# Designing a nanobody against elongation factor 1-beta

Target, elongation factor 1-beta from Methanoregula boonei: MGSVVAILRVMPESPDIDLEKLKKALKDALPGIKDIQEEPIGFGLKALKLAAIVNDAGGETDALEGKLNAVPGVERAEIIEVTLN

Starting nanobody, numbered sequentially along its chain: DVQLVESGGGLVQPGGSLRLSCAASGFTLSNSAVGWFRQAPGKEREFIGAIEGSIGTDYYAISERGRFTISRDNSKNTLYLQMNSLRPEDTAVYYCAAEVLTETPNNQLVVPRYWGQGTLVTVSS

Predicted starting complex, target first:
């Protein structure tokens, strides 16, 4: 009981988004990010798969999507898995 | 024998709605990247959005966020494009596309893209 690993998927707003700048903005918005991987999704598009360590008390997982959805260049951010740490 | 067949196009007034369908055969939508493009007269084909089956129901729409919604019905192996608040500039031939991961005989992975025949949408006042 304590921290969890949240796996999130972030969809960029367009294929023209500079993914390196977007990765930096995501890390600035959520310092708990430990890994970012690019996932090809077809048609020349890539999603970002993030692994972040968060405290699972107090609704921090609910706020997580909101923080990332507010980052410029993000079309959608959603939690796809939560695993005990 | 991958095949994509679009339907549902037609004439609609500005502000109207239309739902396009894309019936797929020869592959399973839930295992492939599938999406919609359109081509207006005299313009290049434009990407609208896609869903990738192996990473869930993901939606990516470049220029039409909020008016267009992509969905699928896996039991019918059919992809949909719901278009709302249509404008004359939405007039185009709309195409369904799929990128189907394929292993070649020498064990290389390729992702050929397949296209439907297109369905015409005309938005006219």
């Amino acid at each position: 009981m304590g921290s969890v690993v949240a796996i999130l998927r972030v969809m960029p707003e367009s294929p023209d988004i500079d993914l390196e700048k977007l990765k930096k903005a995501l890390k600035d918005a959520l310092p708990g990010i430990k890994d970012i991987q690019e996932e090809p999704i077809g048609f020349g598009l890539k999603a970002l798969k993030l692994a972040a360590i968060v405290n699972d008390a107090g609704g921090e997982t609910d706020a997580l999507e909101g923080k990332l959805n507010a980052v410029p260049g993000v079309e959608r951010a959603e939690i796809i898995e939560v695993t005990l740490n | 024998d991958v095949q994509l067949v679009e339907s549902g196009g037609g004439l609609v007034q500005p502000g109207g709605s239309l739902r396009l369908s894309c019936a797929a055969s020869g592959f399973t939508l839930s295992n492939s990247a599938v999406g919609w493009f359109r081509q207006a007269p005299g313009k290049e084909r434009e990407f609208i959005g896609a869903i990738e089956g192996s990473i869930g129901t993901d939606y990516y729409a470049i220029s039409e966020r909020g008016r267009f919604t992509i969905s699928r019905d896996n039991s019918k192996n059919t992809l949909y494009l719901q278009m709302n608040s249509l404008r004359p500039e939405d007039t185009a031939v709309y195409y369904c596309a799929a990128e189907v991961l394929t292993e070649t005989p020498n064990n290389q992975l390729v992702v050929p893209r397949y296209w439907g025949q297109g369905t015409l949408v005309t938005v006219s006042s």

All structures and binding effects here are computed predictions that would need testing in the laboratory.

## 1. What do four bulky, nonpolar side chains do?

The nanobody takes V to Y at position 34 in CDR1, plus A to M at 97, E to M at 99 and R to F at 113 in CDR3. This mutant is predicted to impair binding, so the starting sequence remains the working design.

All four original residues touch the target's F43, though V34 only grazes it. Methionine cannot reproduce E99's hydrogen bond to that residue's backbone, a possible cost, but the mutant has no reliable placement to confirm this.

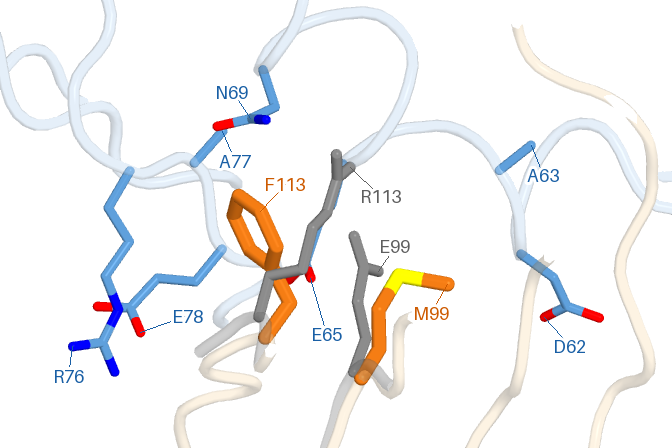
E to M at 99 and R to F at 113 (old side chains gray, overlaid on the new pose in orange), with target residues including E65, R76 and E78 in blue. Throughout, dashed lines are the polar contacts of just the one model drawn; some don't hold up in repeat predictions, and the text doesn't count them.

## 2. What about I to W at position 55 with A to L at 97?

Predicted binding is impaired, and the pair is dropped. Originally, I55 in CDR2 rests against the target's R9, and A97 against its F43. Either larger side chain might crowd its neighbor, though the new contacts are uncertain.

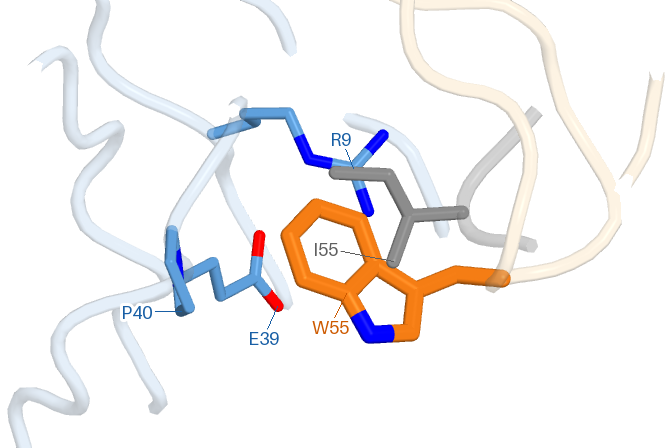
I to W at 55, with the old binder overlaid on the new pose and target R9, E39 and P40.

## 3. What happens when acids go and aromatic rings arrive?

The replacements are E to Y at position 52, D to Q at 58, A to Y at 97 and E to F at 99. Together they are predicted to impair binding, and none is kept.

No dependable complex emerges. Chemically, the mutant gives up D58's salt bridge to target R76 and E99's hydrogen bond to target F43, while adding bulk where E52 met target I41 and A97 met F43.

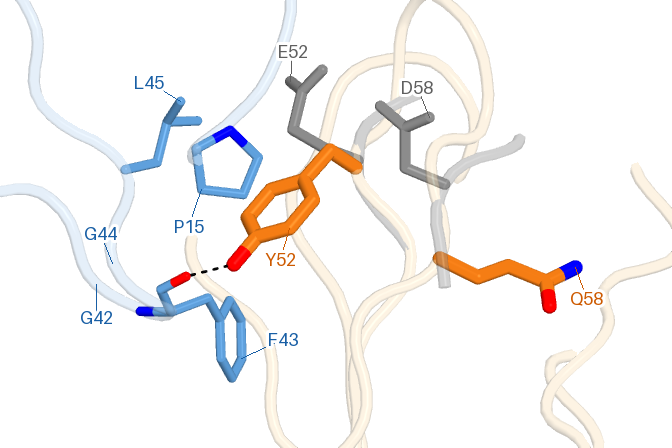
E to Y at 52 and D to Q at 58, with the old binder overlaid on the new pose and target P15, F43 and L45.

## 4. How do A to S at position 33 and T to D at 57 fare?

They are predicted to impair binding, leaving the working design unchanged. The binder's A33 lay against target F43, and its T57 brushed target R76. These contacts do not explain the loss, and the mutant's placement is uncertain.

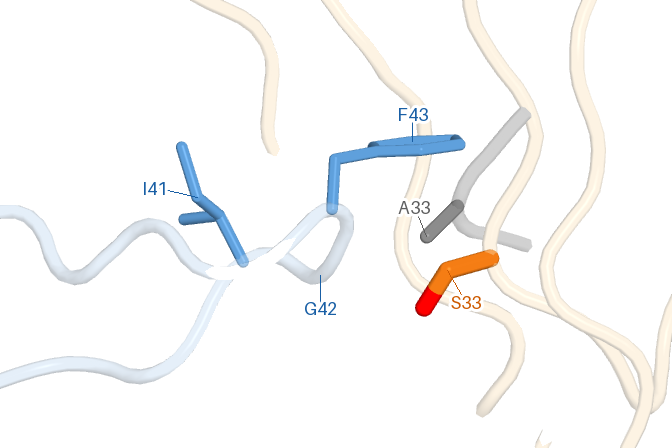
A to S at 33, with target I41, G42 and F43.

## 5. What if serine 33 comes with CDR3 replacements?

A to S at position 33 joins A to W at 98, E to R at 103 and P to R at 112. This is predicted to improve binding slightly and becomes the working design.

S33 touches target F43 more lightly than alanine did, and W98 still only grazes it. R103 now brushes target P40, while position 112 remains without a lasting contact. Elsewhere, the binder's E52 gains a hydrogen bond to the target's G42 backbone, and its I55 and L101 settle against target M11 and P40, respectively. The benefit may therefore be indirect, and no single replacement can claim it.

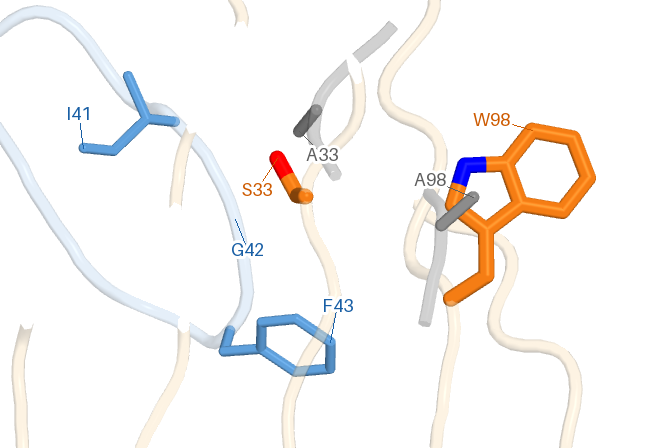
A to S at 33 and A to W at 98, with target I41, G42 and F43.

## 6. What follows from L to E at position 101 and N to S at 106?

Binding is predicted to suffer, so both CDR3 replacements are discarded. L101 covered the target's nonpolar P40 and I41, whereas N106 had no consistent partner. A charge probably suits that patch less well than leucine, although the mutant cannot be placed reliably.

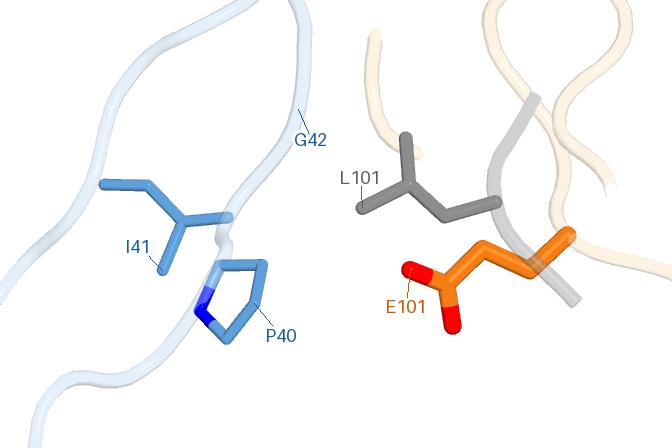
L to E at 101, with target P40, I41 and G42.

## 7. How does CDR2 respond to S to I at position 54 and I to Y at 55?

The pair is predicted to improve binding greatly and enters the working design.

Serine had no regular contact, but I54 lies against target R9 and I41. Y55 keeps its predecessor's contacts with target R9 and M11, extends to R76 and E78, and hydrogen-bonds to R9 and E78. Tyrosine plausibly suits these long charged side chains by offering a ring for their stems and a hydroxyl for their tips.

The nanobody also shifts: its S33 gains a hydrogen bond to the target's I41 backbone, while its E52 loses the one to G42. The two replacements' shares cannot be separated.

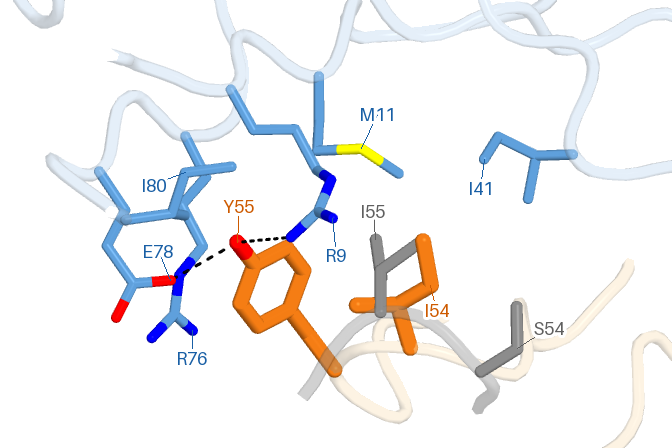
I to Y at 55 and S to I at 54, with the old binder overlaid on the new pose and target R9, M11, I41, R76 and E78.

## 8. What do G to P at position 53 and T to D at 57 do?

Predicted binding improves, and both are carried forward. Threonine 57 rested against target E75; aspartate forms a salt bridge with target R76, despite E75's like charge nearby. P53 adds a light touch on target I41 and may stiffen CDR2.

The working design now holds both replacements from mutant 4, suggesting that their effect depends on the surrounding residues.

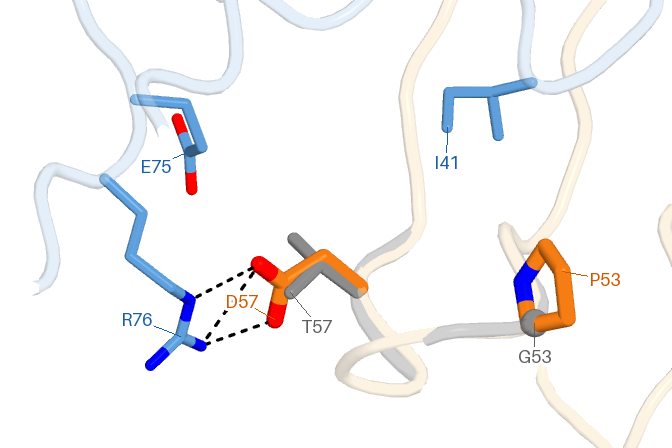
T to D at 57 and G to P at 53, with target I41, E75 and R76.

## 9. What about E to I at position 52 with A to F at 97?

This mutant is predicted to impair binding severely and is set aside. E52 lay against target M11 and L45, and A97 against target F43. Branched isoleucine may lack glutamate's reach, and phenylalanine may crowd F43, but no trustworthy structure tests either idea.

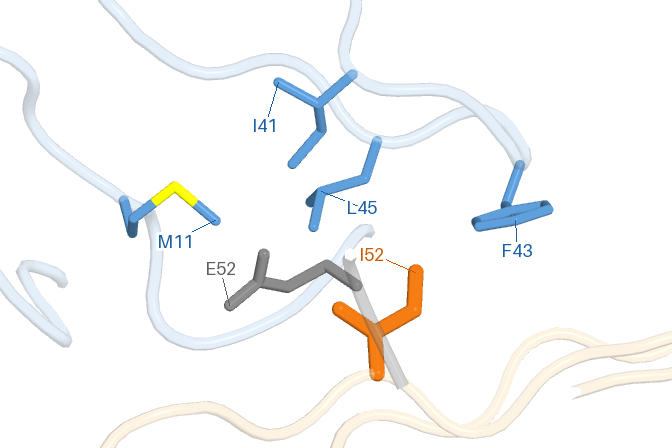
E to I at 52, with target M11, I41, F43 and L45.

## 10. How does CDR3 take A to M at position 97 and E to W at 99?

A large impairment of binding is predicted, so the working design stands. Both original residues meet target F43, with E99 bonding to its backbone. The new arrangement is uncertain, but extra bulk and the missing carboxylate are plausible causes.

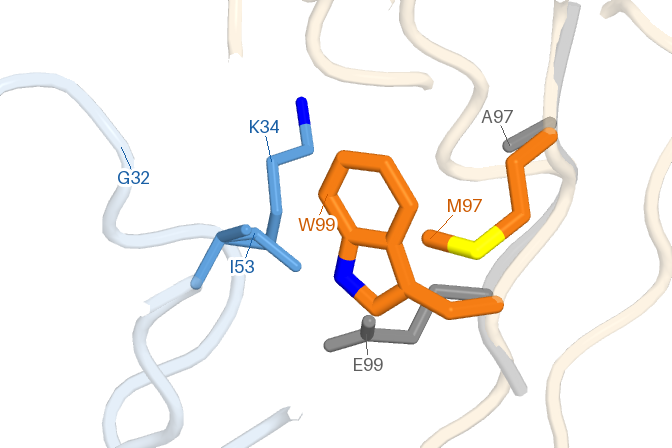
E to W at 99 and A to M at 97, with the old binder overlaid on the new pose and target G32, K34 and I53.

## 11. What comes of S to V at position 33 and P to A at 53?

They are predicted to impair binding sharply, and neither stays. S33 only skimmed target I41 through F43, and P53 grazed I41. With no reliable model of the mutant complex, such light contacts leave the large loss unexplained.

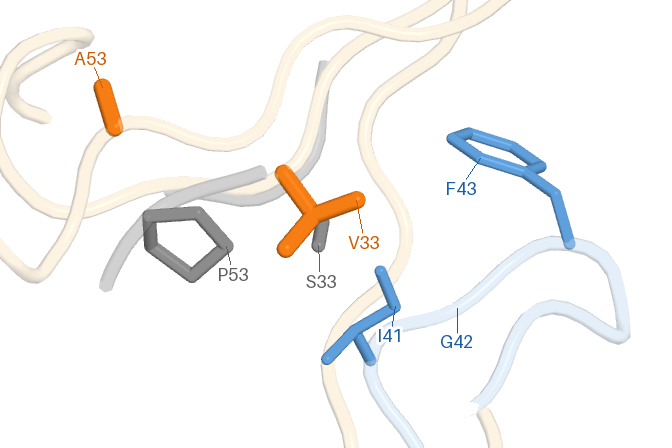
S to V at 33 and P to A at 53, with the old binder overlaid on the new pose and target I41, G42 and F43.

## 12. What if all three CDRs change?

This mutant combines S to G at position 32, S to T at 33, I to T at 54 and L to E at 101. It is predicted to impair binding greatly and is dropped.

Position 32 still lacks a stable contact, while T33 presses more closely on target I41 through F43. However, T54 lets go of target R9 and I41, and E101 merely brushes target P40. The binder shifts, and its Y55 loses the hydrogen bond to R9. Lost nonpolar contact may outweigh the gains, which include a salt bridge from E52 to target R9.

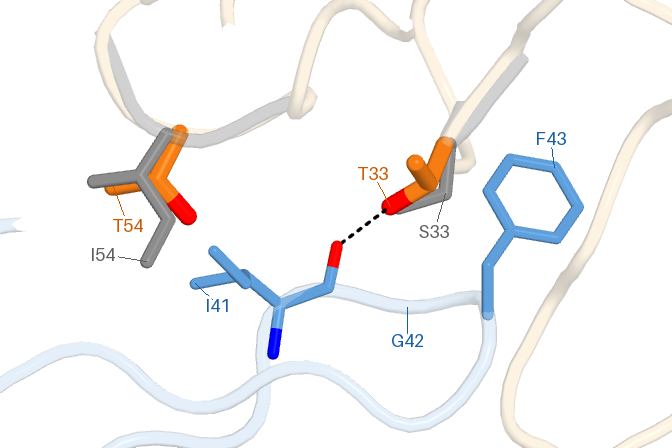
S to T at 33 and I to T at 54, with the old binder overlaid on the new pose and target I41, G42 and F43.

## 13. How do P to H at position 53 and Y to W at 55 fare?

Predicted binding is strongly impaired, and neither is adopted. H53 sits more firmly against target I41 than proline did. W55 retains tyrosine's packing and its hydrogen bond to target E78, but loses the one to R9. The binder's I62 and L101 also lose contact with target D16 and I41, respectively. These losses, or a looser loop without proline, may be responsible.

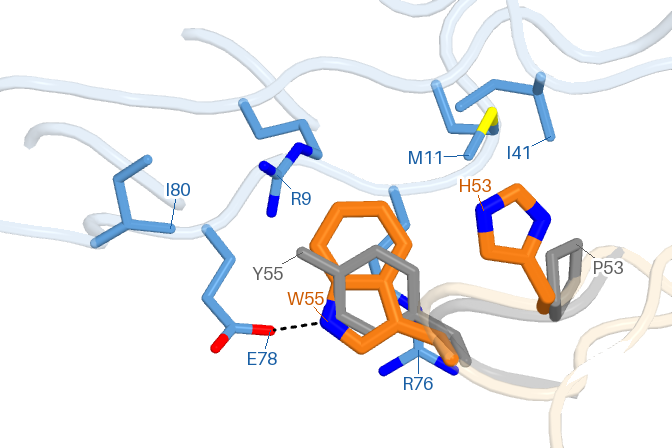
Y to W at 55 and P to H at 53, with target R9, M11, I41, R76 and E78.

## 14. What is the effect of four small changes in size?

The replacements are S to T at position 33, E to D at 52, I to T at 54 and V to I at 111. They are predicted to impair binding heavily and are not kept.

S33 touched the target lightly, and V111 had no lasting contact. Shorter side chains at 52 and 54 might lose their hold on target M11, L45, R9 and I41, though the mutant's position is unresolved.

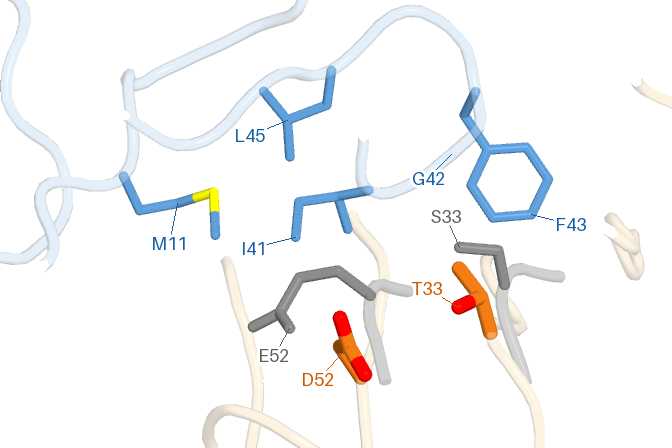
S to T at 33 and E to D at 52, with target M11, I41, G42, F43 and L45.

## Which design comes out best, and what does this target want?

Mutant 8, which also carries the replacements from mutants 5 and 7, is the best overall: DVQLVESGGGLVQPGGSLRLSCAASGFTLSNSSVGWFRQAPGKEREFIGAIEPIYGDDYYAISERGRFTISRDNSKNTLYLQMNSLRPEDTAVYYCAWEVLTRTPNNQLVVRRYWGQGTLVTVSS

It is predicted to bind far better than the starting nanobody, with a confidently modelled interface.

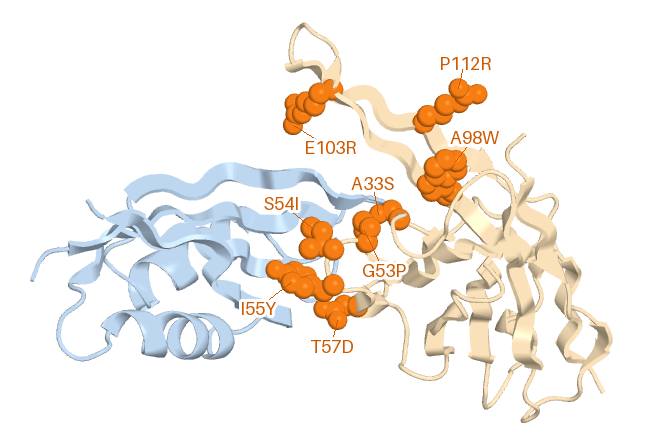
The whole final complex, with the target pale blue, the binder pale orange and side chains that differ from the start as orange spheres.

The predictions favor surrounding the target's F43 with the binder's F37, F47, A50, A97, E99 and R113. They favor keeping position 97 small and a hydrogen-bonding glutamate at 99, although neither was changed alone. Nonpolar L101 and L109 cover target P40, while Y59 and I62 hydrogen-bond to target G42 and D16, respectively.

In CDR2, the favored combination is a long glutamate at 52, proline at 53, a nonpolar side chain at 54, tyrosine at 55 linking target R9 and E78, and an acid at 57 facing target R76. The predictions discourage bulk at 97, branching at 33, tryptophan at 55, threonine at 54 and an acid at 101, with the caution that each appeared only alongside other replacements.